The target was a thioredoxin-like fold domain-containing protein from unclassified Nitrospirota.

Target sequence: MVDFVNANFIPLKFDSARDQKRFNEFNAQWTPTIIIYDQNQKEHHRTTGYLSPETFLSEMRLGLAKMEYDLKRYNEALQAYKQVIQAYPETAAAPEALYFSGVCNYMATHDPSHLKETFTALKEKYPRSDWTRKAEVWS

Starting minibinder: QSSSALFVIVVPGGGHSIALVFRTDSSPEEALRLMRELFEEAGGFSDESRRRAEEQLRLLLELR

Backbone model:
């Protein structure tokens, strides 16, 4: 059994000989996959393919924030989402982070005004984002 | 303590895929050394795949 127990590093090697055709077609265009798990080995985020350094870092921090959110750690998730917004405002991760920061504020306080404030901020900063359209119900 | 995430980087190759599982507080030098050893043991990885995987690993280890 492969364990992600408290070891700092677990090297794994997978034999893909049985699916070599699909693997060869796949490998011509494919780059590393990064997966984020919590302590109970539940997956929260994954990326596949090469991303520029800024986009990659924004996605990784977004994935860490999503982990805290999925674990219902709303104050921790809020702070992590804020870091994404502050450090990577020009990436696709930023409007998503802003959306979920509003959800985290609402979940932590039970004050629905956080949702309306979040829509206002999304409309102002990211008017064409799908996350702004999703947030219209909070207007 | 809020950084209890596990990262898995999976790199497909010719006959094998390799993966490294690590935490955000892992040693960068040791992680890179181990990844290079996995690439050498498995074989069948292009220089480009190795370079991209090492770049992403370095970036992840700087997230702390």
């Amino acid at each position: 059994m492969v364990d992600f127990v408290n070891a700092n590093f677990i090297p794994l090697k997978f034999d893909s000989a049985r699916d070599q055709k699909r693997f060869n077609e796949f490998n011509a265009q494919w780059t590393p996959t990064i997966i984020i798990y919590d302590q109970n080995q539940k997956e929260h985020h994954r990326t596949t393919g090469y991303l520029s350094p800024e986009t990659f870092l924004s996605e990784m921090r977004l994935g860490l924030a999503k982990m805290e959110y999925d674990l219902k750690r709303y104050n921790e998730a809020l702070q992590a989402y804020k870091q994404v917004i502050q450090a990577y405002p020009e990436t696709a991760a930023a409007p998503e982070a802003l959306y979920f920061s509003g959800v985290c504020n609402y979940m932590a306080t039970h004050d629905p005004s956080h949702l309306k404030e979040t829509f206002t901020a999304l409309k102002e900063k990211y008017p064409r984002s799908d996350w702004t359209r999703k947030a219209e119900v909070w207007s | 303590q809020s950084s209890s995430a596990l990262f898995v980087i999976v790199v497909p190759g010719g006959g094998h895929s390799i993966a490294l599982v690590f935490r955000t507080d892992s040693s960068p030098e040791e992680a890179l050394r181990l990844m290079r050893e996995l690439f050498e043991e498995a074989g069948g990885f292009s220089d480009e795949s190795r370079r991209r995987a090492e770049e992403q690993l370095r970036l992840l280890l700087e997230l702390r």

All structures and binding changes here came from a structure prediction model's assessment of each variant's interface, and none was measured.

The first mutant changed the binder's S to P at position 2, F to L at position 22 and R to K at position 23, and it was predicted to bind worse. F22, on strand 2, had rested against target F9, while the two loop residues only grazed the target. The mutant could not be placed reliably, so the cause was unclear, and the starting sequence remained the working design.

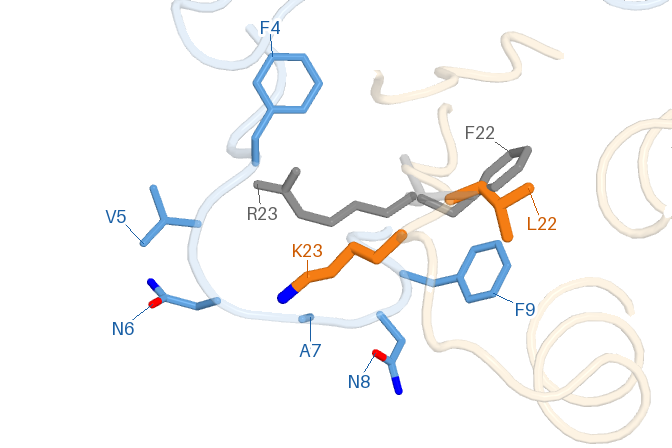
F to L at position 22 and R to K at position 23 near target N8 and F9, with old side chains gray, new ones orange and target residues blue. Here and below, any dashes link polar atoms that lie close in one sampled model; a bond that most other predictions lack is treated as absent in the text.

Changing L to I at position 60 was predicted to boost binding. Both side chains reached from helix 2 into the hydrophobic patch of target I34, F56 and M60. With the partners unchanged, isoleucine's branching may simply have fitted the patch better. I60 entered the working design.

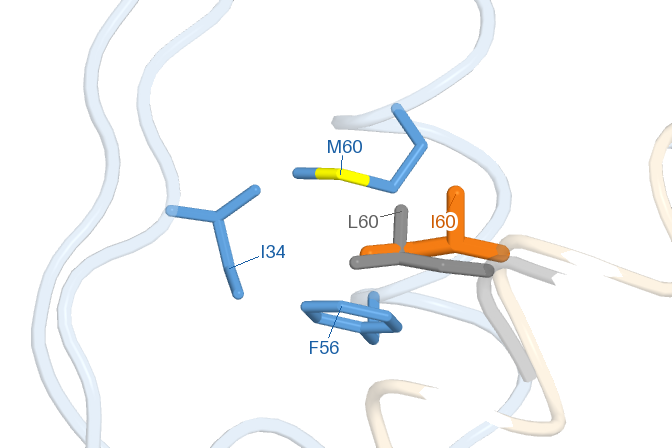
L to I at position 60 against target I34, F56 and M60.

A mutant with S to Y at position 3, S to E at position 4 and V to I at position 10 underperformed badly in silico. The serines had only brushed the target, while V10 on strand 1 had made a backbone hydrogen bond with target T33. No trustworthy pose emerged to show which mutation was responsible, and the set was dropped.

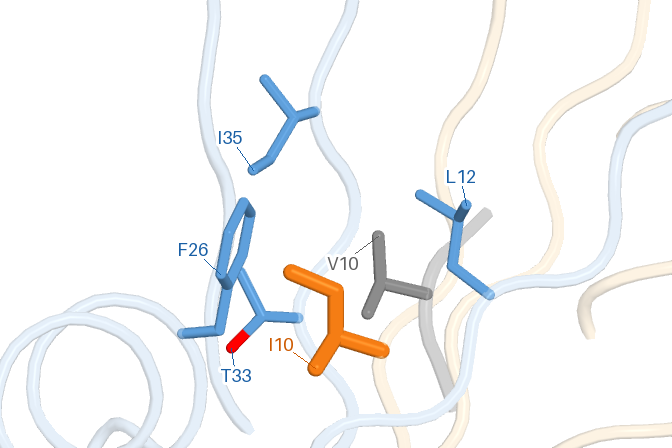
V to I at position 10 near target L12, F26, T33 and I35.

On its own, L to W at position 38 was predicted to destabilize the complex severely. The leucine, on helix 1, had no consistent target partner. Tryptophan reached target P11, and new contacts appeared elsewhere, but binder P12 lost target F23. The bulky ring may have disturbed how the binder sat, and leucine stayed.

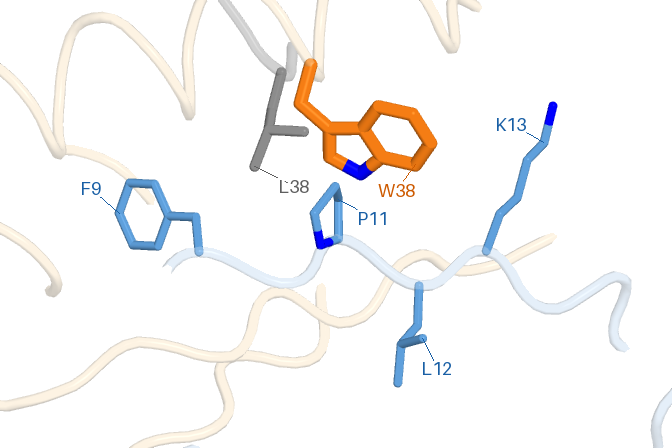
L to W at position 38 beside target F9, P11, L12 and K13.

With S to E at position 4 and L to I at position 6, the binder was predicted to bind more tightly. Where serine had made only glancing contact, E4 packed against target Q39 and formed a salt bridge with target R73, despite the like charge of target E68 nearby. I6 kept leucine's contact with target F4 and its backbone bond to target Y37, and added packing against that tyrosine. Either mutation could have supplied the gain, and both were carried forward.

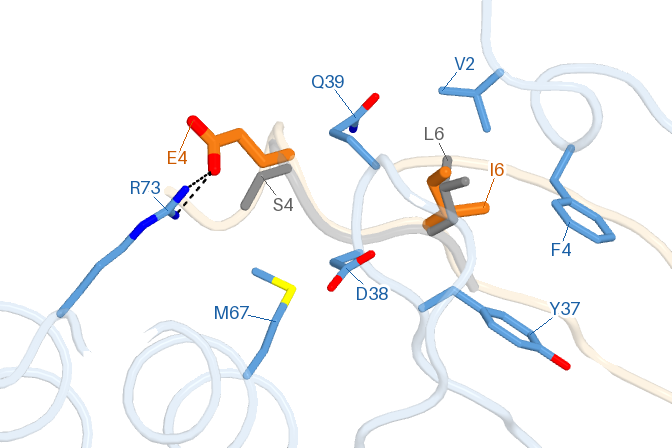
S to E at position 4 and L to I at position 6 among target F4, Y37, Q39 and R73.

Pairing A to I at position 19 with L to M at position 59 was predicted to diminish binding. Binder residue 19 traded its contact with target I10 for packing against target F14 and a backbone bond to target L12. M59 lay against target P53, F56 and L57, as leucine had. These contacts did not explain the decline, and neither mutation was kept.

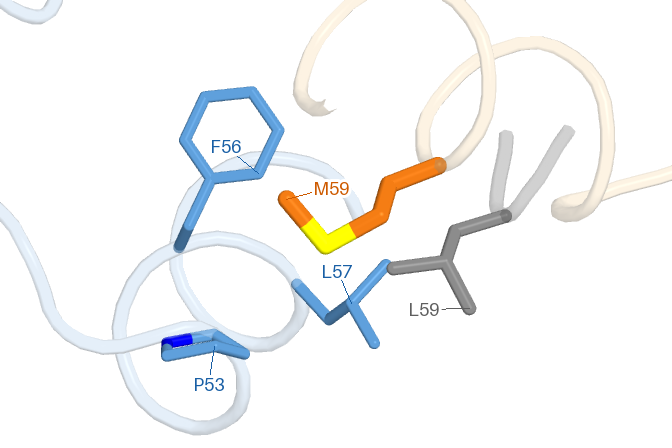
L to M at position 59 against target P53, F56 and L57.

Mutating R to Y at position 52 left predicted binding about the same. The arginine, on helix 2, had leaned on target T31 and Y50. Tyrosine met target P32 and Y50 and hydrogen-bonded to the backbone of target G49 and L51. However, binder I9 and V11 lost their hold on target P32, perhaps cancelling any benefit. The working design retained arginine.

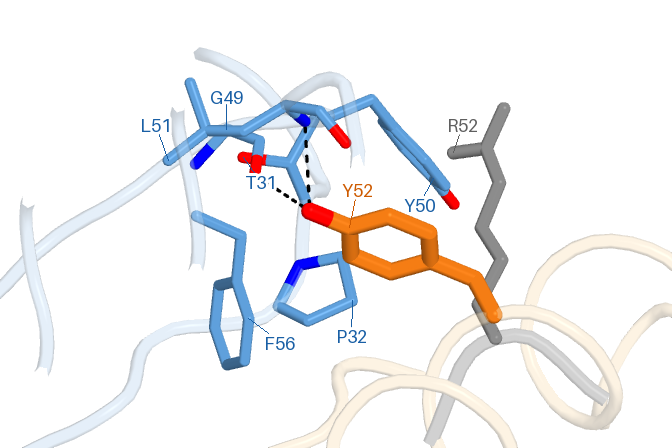
R to Y at position 52 near target T31, P32, G49, Y50 and L51.

The mutant carrying R to P at position 23 was predicted to bind far more weakly. This loop arginine had skimmed target V2 and Q39, whereas proline settled against target N8. Strand 2 gained contacts, though binder R52 lost target T31. Little of this accounted for so large a fall, but proline's restricted backbone may have strained the loop. It was discarded.

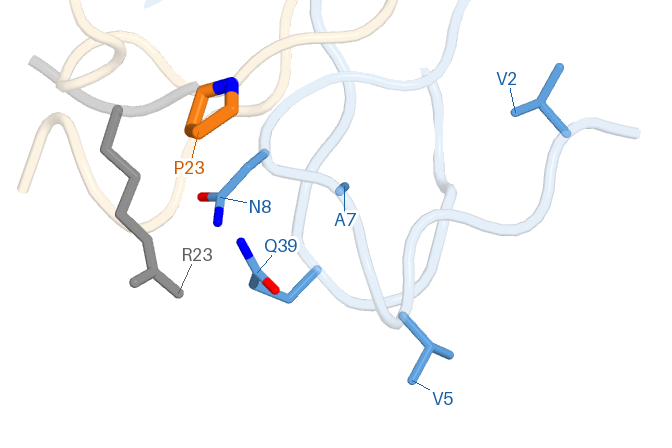
R to P at position 23 near target V2, N8 and Q39.

Together, S to E at position 17 and R to Y at position 52 underperformed in silico. The serine had lightly touched target I10 and L12, and glutamate instead made a backbone bond with target F14. Y52 repeated its earlier contacts. Since tyrosine alone had been neutral in the same background, glutamate was the likely liability, possibly because it brought a charge near a hydrophobic surface. The pair was set aside.

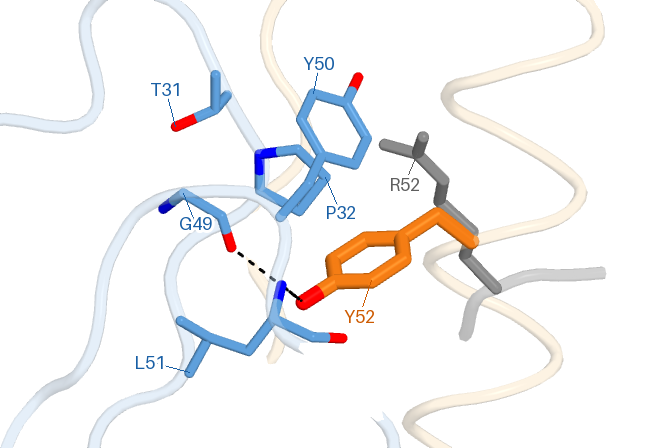
R to Y at position 52 alongside target P32, G49, Y50 and L51.

Combining A to W at position 19 with L to N at position 38 was predicted to diminish binding sharply. Alanine had touched target I10, while W19 covered target L12 and F14 and bonded to the backbone of the former. N38 met target F9 and P11, where leucine had only grazed target A7 and N8. As before, added contacts did not ensure a better prediction. The two effects could not be separated, and neither mutation survived.

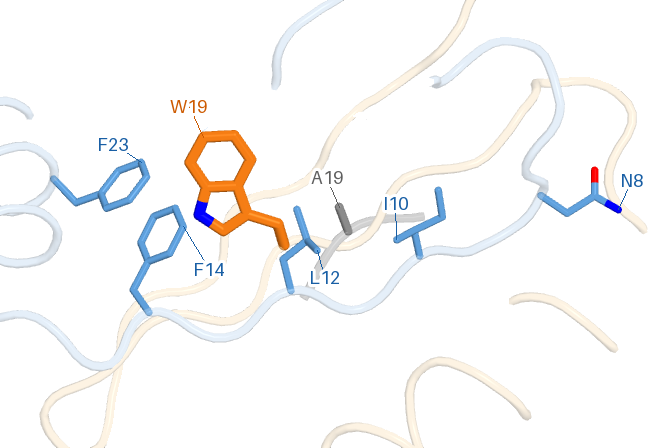
A to W at position 19 near target I10, L12 and F14.

Changing P to K at position 12 and G to N at position 13 was predicted to stabilize the complex. Proline had rested on target W30, whereas K12 lay against target F23 and made a backbone hydrogen bond with target T31. N13 found no steady partner. The pose shifted, drawing binder V8 onto target F26 and binder V10 onto target F23 and F26, while some packing on target T31 and P32 was lost. Removing proline may have let strand 1 settle against the aromatic rings, though neither mutation was tested alone. Both joined the working design.

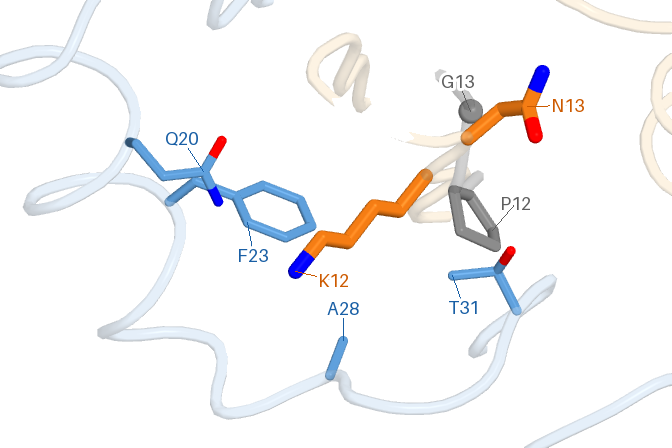
P to K at position 12 and G to N at position 13 near target F23 and T31, with the old binder laid onto the new pose.

A mutant with V to W at position 8 and V to Y at position 21 was predicted to bind much worse. W8 kept its backbone bond to target I35 and its packing on target Y37, but lost target F4 and F26. Y21 gave up valine's hold on target F4 and I10, and binder I6 also came off target F4. One or both rings were probably too large for this surface, so the valines stayed.

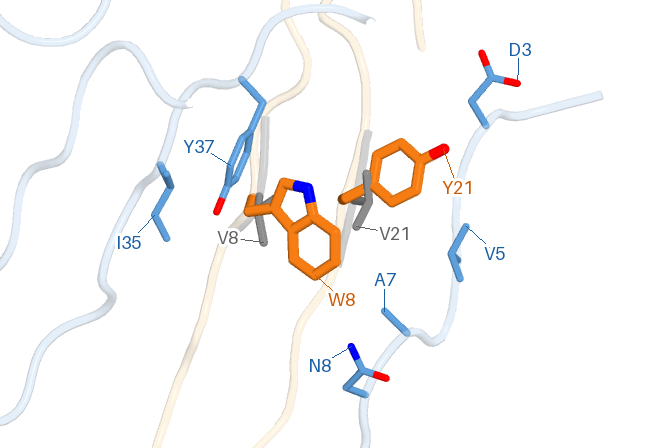
V to W at position 8 and V to Y at position 21 near target I35 and Y37, with the old binder laid onto the new pose.

With R to K at position 51 and E to R at position 55, the binder was predicted to bind more weakly. Neither residue at 51 engaged the target steadily, and R55 packed and hydrogen-bonded with target Y50 as glutamate had. The charge reversal was a plausible suspect, but the contacts offered no explanation. The working design was unchanged.

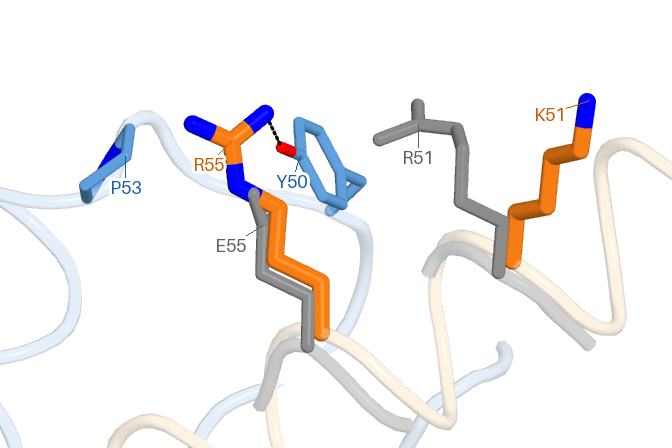
R to K at position 51 and E to R at position 55 near target Y50 and P53.

By itself, V to I at position 10 made no appreciable difference in silico. Isoleucine preserved the packing on target F23, F26 and A28 and the backbone bond to target T33, adding contact with target T33 and I35. The site apparently had room for another methyl group without rewarding it, and valine was retained.

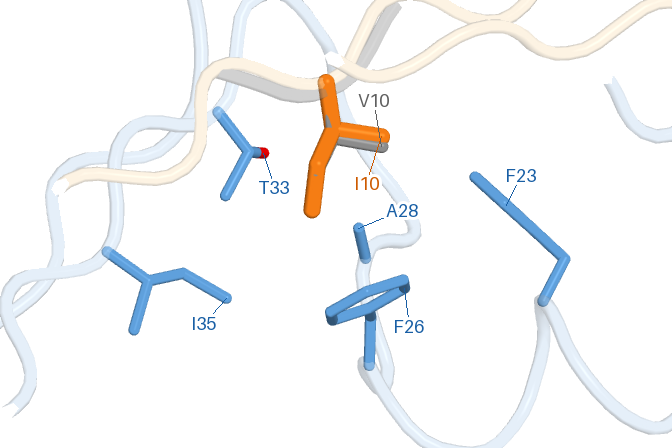
V to I at position 10 among target F23, F26, A28, T33 and I35.

Mutating A to I at position 31 and L to Q at position 59 was predicted to destabilize the complex greatly. A31 had sat against target F9, and L59 against target P53, F56 and L57. The mutant gave no dependable pose. A polar amide on that hydrophobic patch, or crowding at position 31, might have been responsible, and both mutations were dropped.

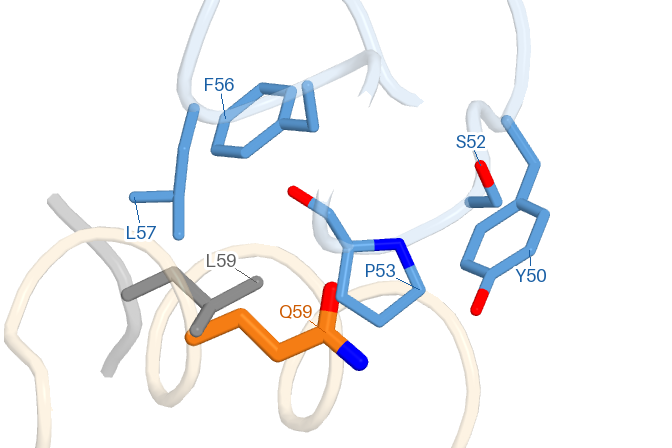
L to Q at position 59 near target P53, F56 and L57, with the mutant laid onto the earlier design's pose.

The combination of Q to S at position 1, S to Q at position 49 and E to Q at position 62 outperformed the working design in silico. Q1 had only brushed target M67 and E68. Now S1 made a backbone hydrogen bond with target E68, and binder S2 packed against target L64. Positions 49 and 62 had no steady target contact before or after. The visible gains lay at the N terminus, but indirect help from helix 2 remained possible. All three mutations were kept.

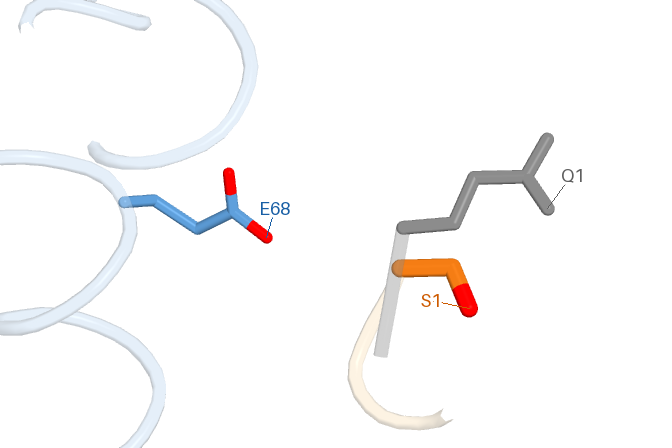
Q to S at position 1 beside target E68.

A mutant bearing F to Y at position 22 and I to M at position 60 was predicted to bind far worse. Y22 rested on target F9, where phenylalanine had grazed target I10 and P11. Methionine kept isoleucine's partners, but binder F7 lost target M60 and binder Q56 lost target P32. The longer side chain may have unsettled the surrounding packing, although tyrosine could have shared the blame. Neither was adopted.

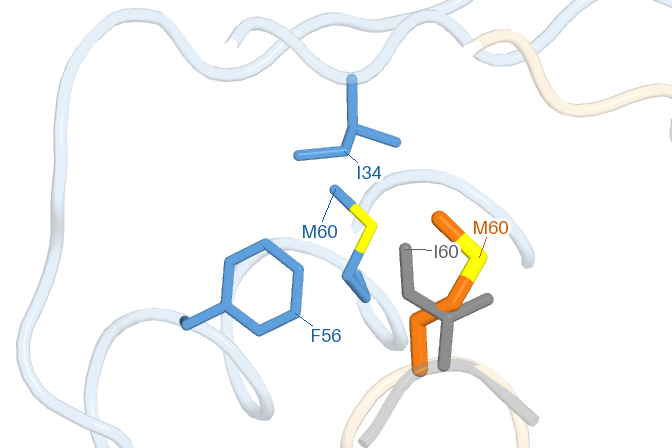
I to M at position 60 against target I34, F56 and M60.

Bringing together V to I at position 10 and R to Y at position 52 left predicted binding essentially unchanged. In a shifted pose, binder I10 kept the backbone bond to target T33 but lost valine's packing on target F23, F26 and A28. Y52 kept target Y50, added target T31 and P32, and bonded to the backbone of target L51. Binder V21 lost its packing on target I10, and binder E55 its hydrogen bond to target Y50. Gains and losses seemed to balance, and the pair was not kept.

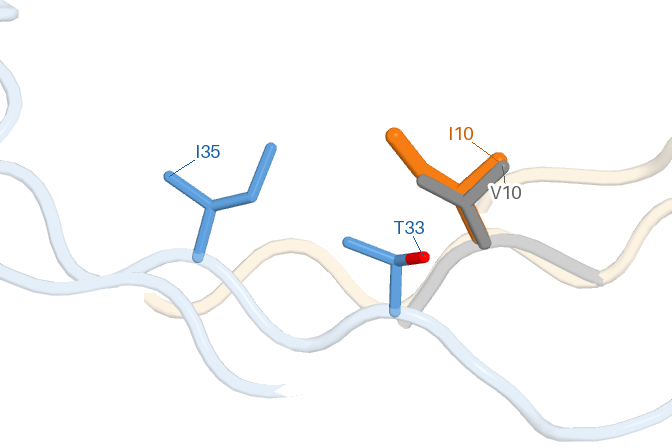
V to I at position 10 near target T33 and I35, with the old binder laid onto the new pose.

The best design overall carried the new residues S1, E4, I6, K12, N13, Q49, I60 and Q62. It was predicted to bind far better than the start, with a confidently modelled interface.

Final sequence: SSSEAIFVIVVKNGGHSIALVFRTDSSPEEALRLMRELFEEAGGFSDEQRRRAEEQLRLILQLR

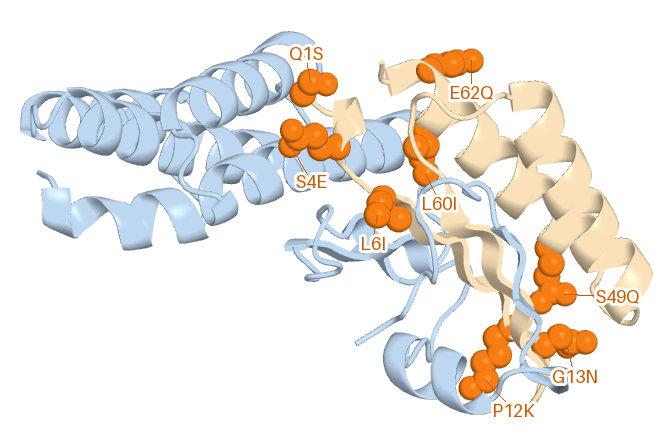
The whole final complex, with the target pale blue, the binder pale orange and side chains that differ from the start as orange spheres.

For this target, the predictions favored a binder whose strand 1 paired its backbone with target Y37, I35 and T33 through positions 6, 8 and 10. Compact, beta-branched side chains suited those positions and position 21, covering target F4, I10, F23 and F26, while binder F7 met target I36, M60 and L64. On helix 2, aliphatic L59, I60 and L63 covered the patch around target F56 and M60. Isoleucine at 60 was the only improvement isolated to a single mutation.

Around this core, the favored design placed acidic residues opposite basic ones, with binder E4 at target R73 and binder E37 and E41 at target K13. Binder R52 and E55 held target Y50, and lysine and asparagine together were preferred to proline and glycine at 12 and 13. The predictions argued against tryptophan at 38 and proline at 23. Less certainly, because these came in combinations, they also disfavored large aromatics at 8, 19 and 21, glutamate at 17, arginine at 55, glutamine at 59 and methionine at 59 or 60.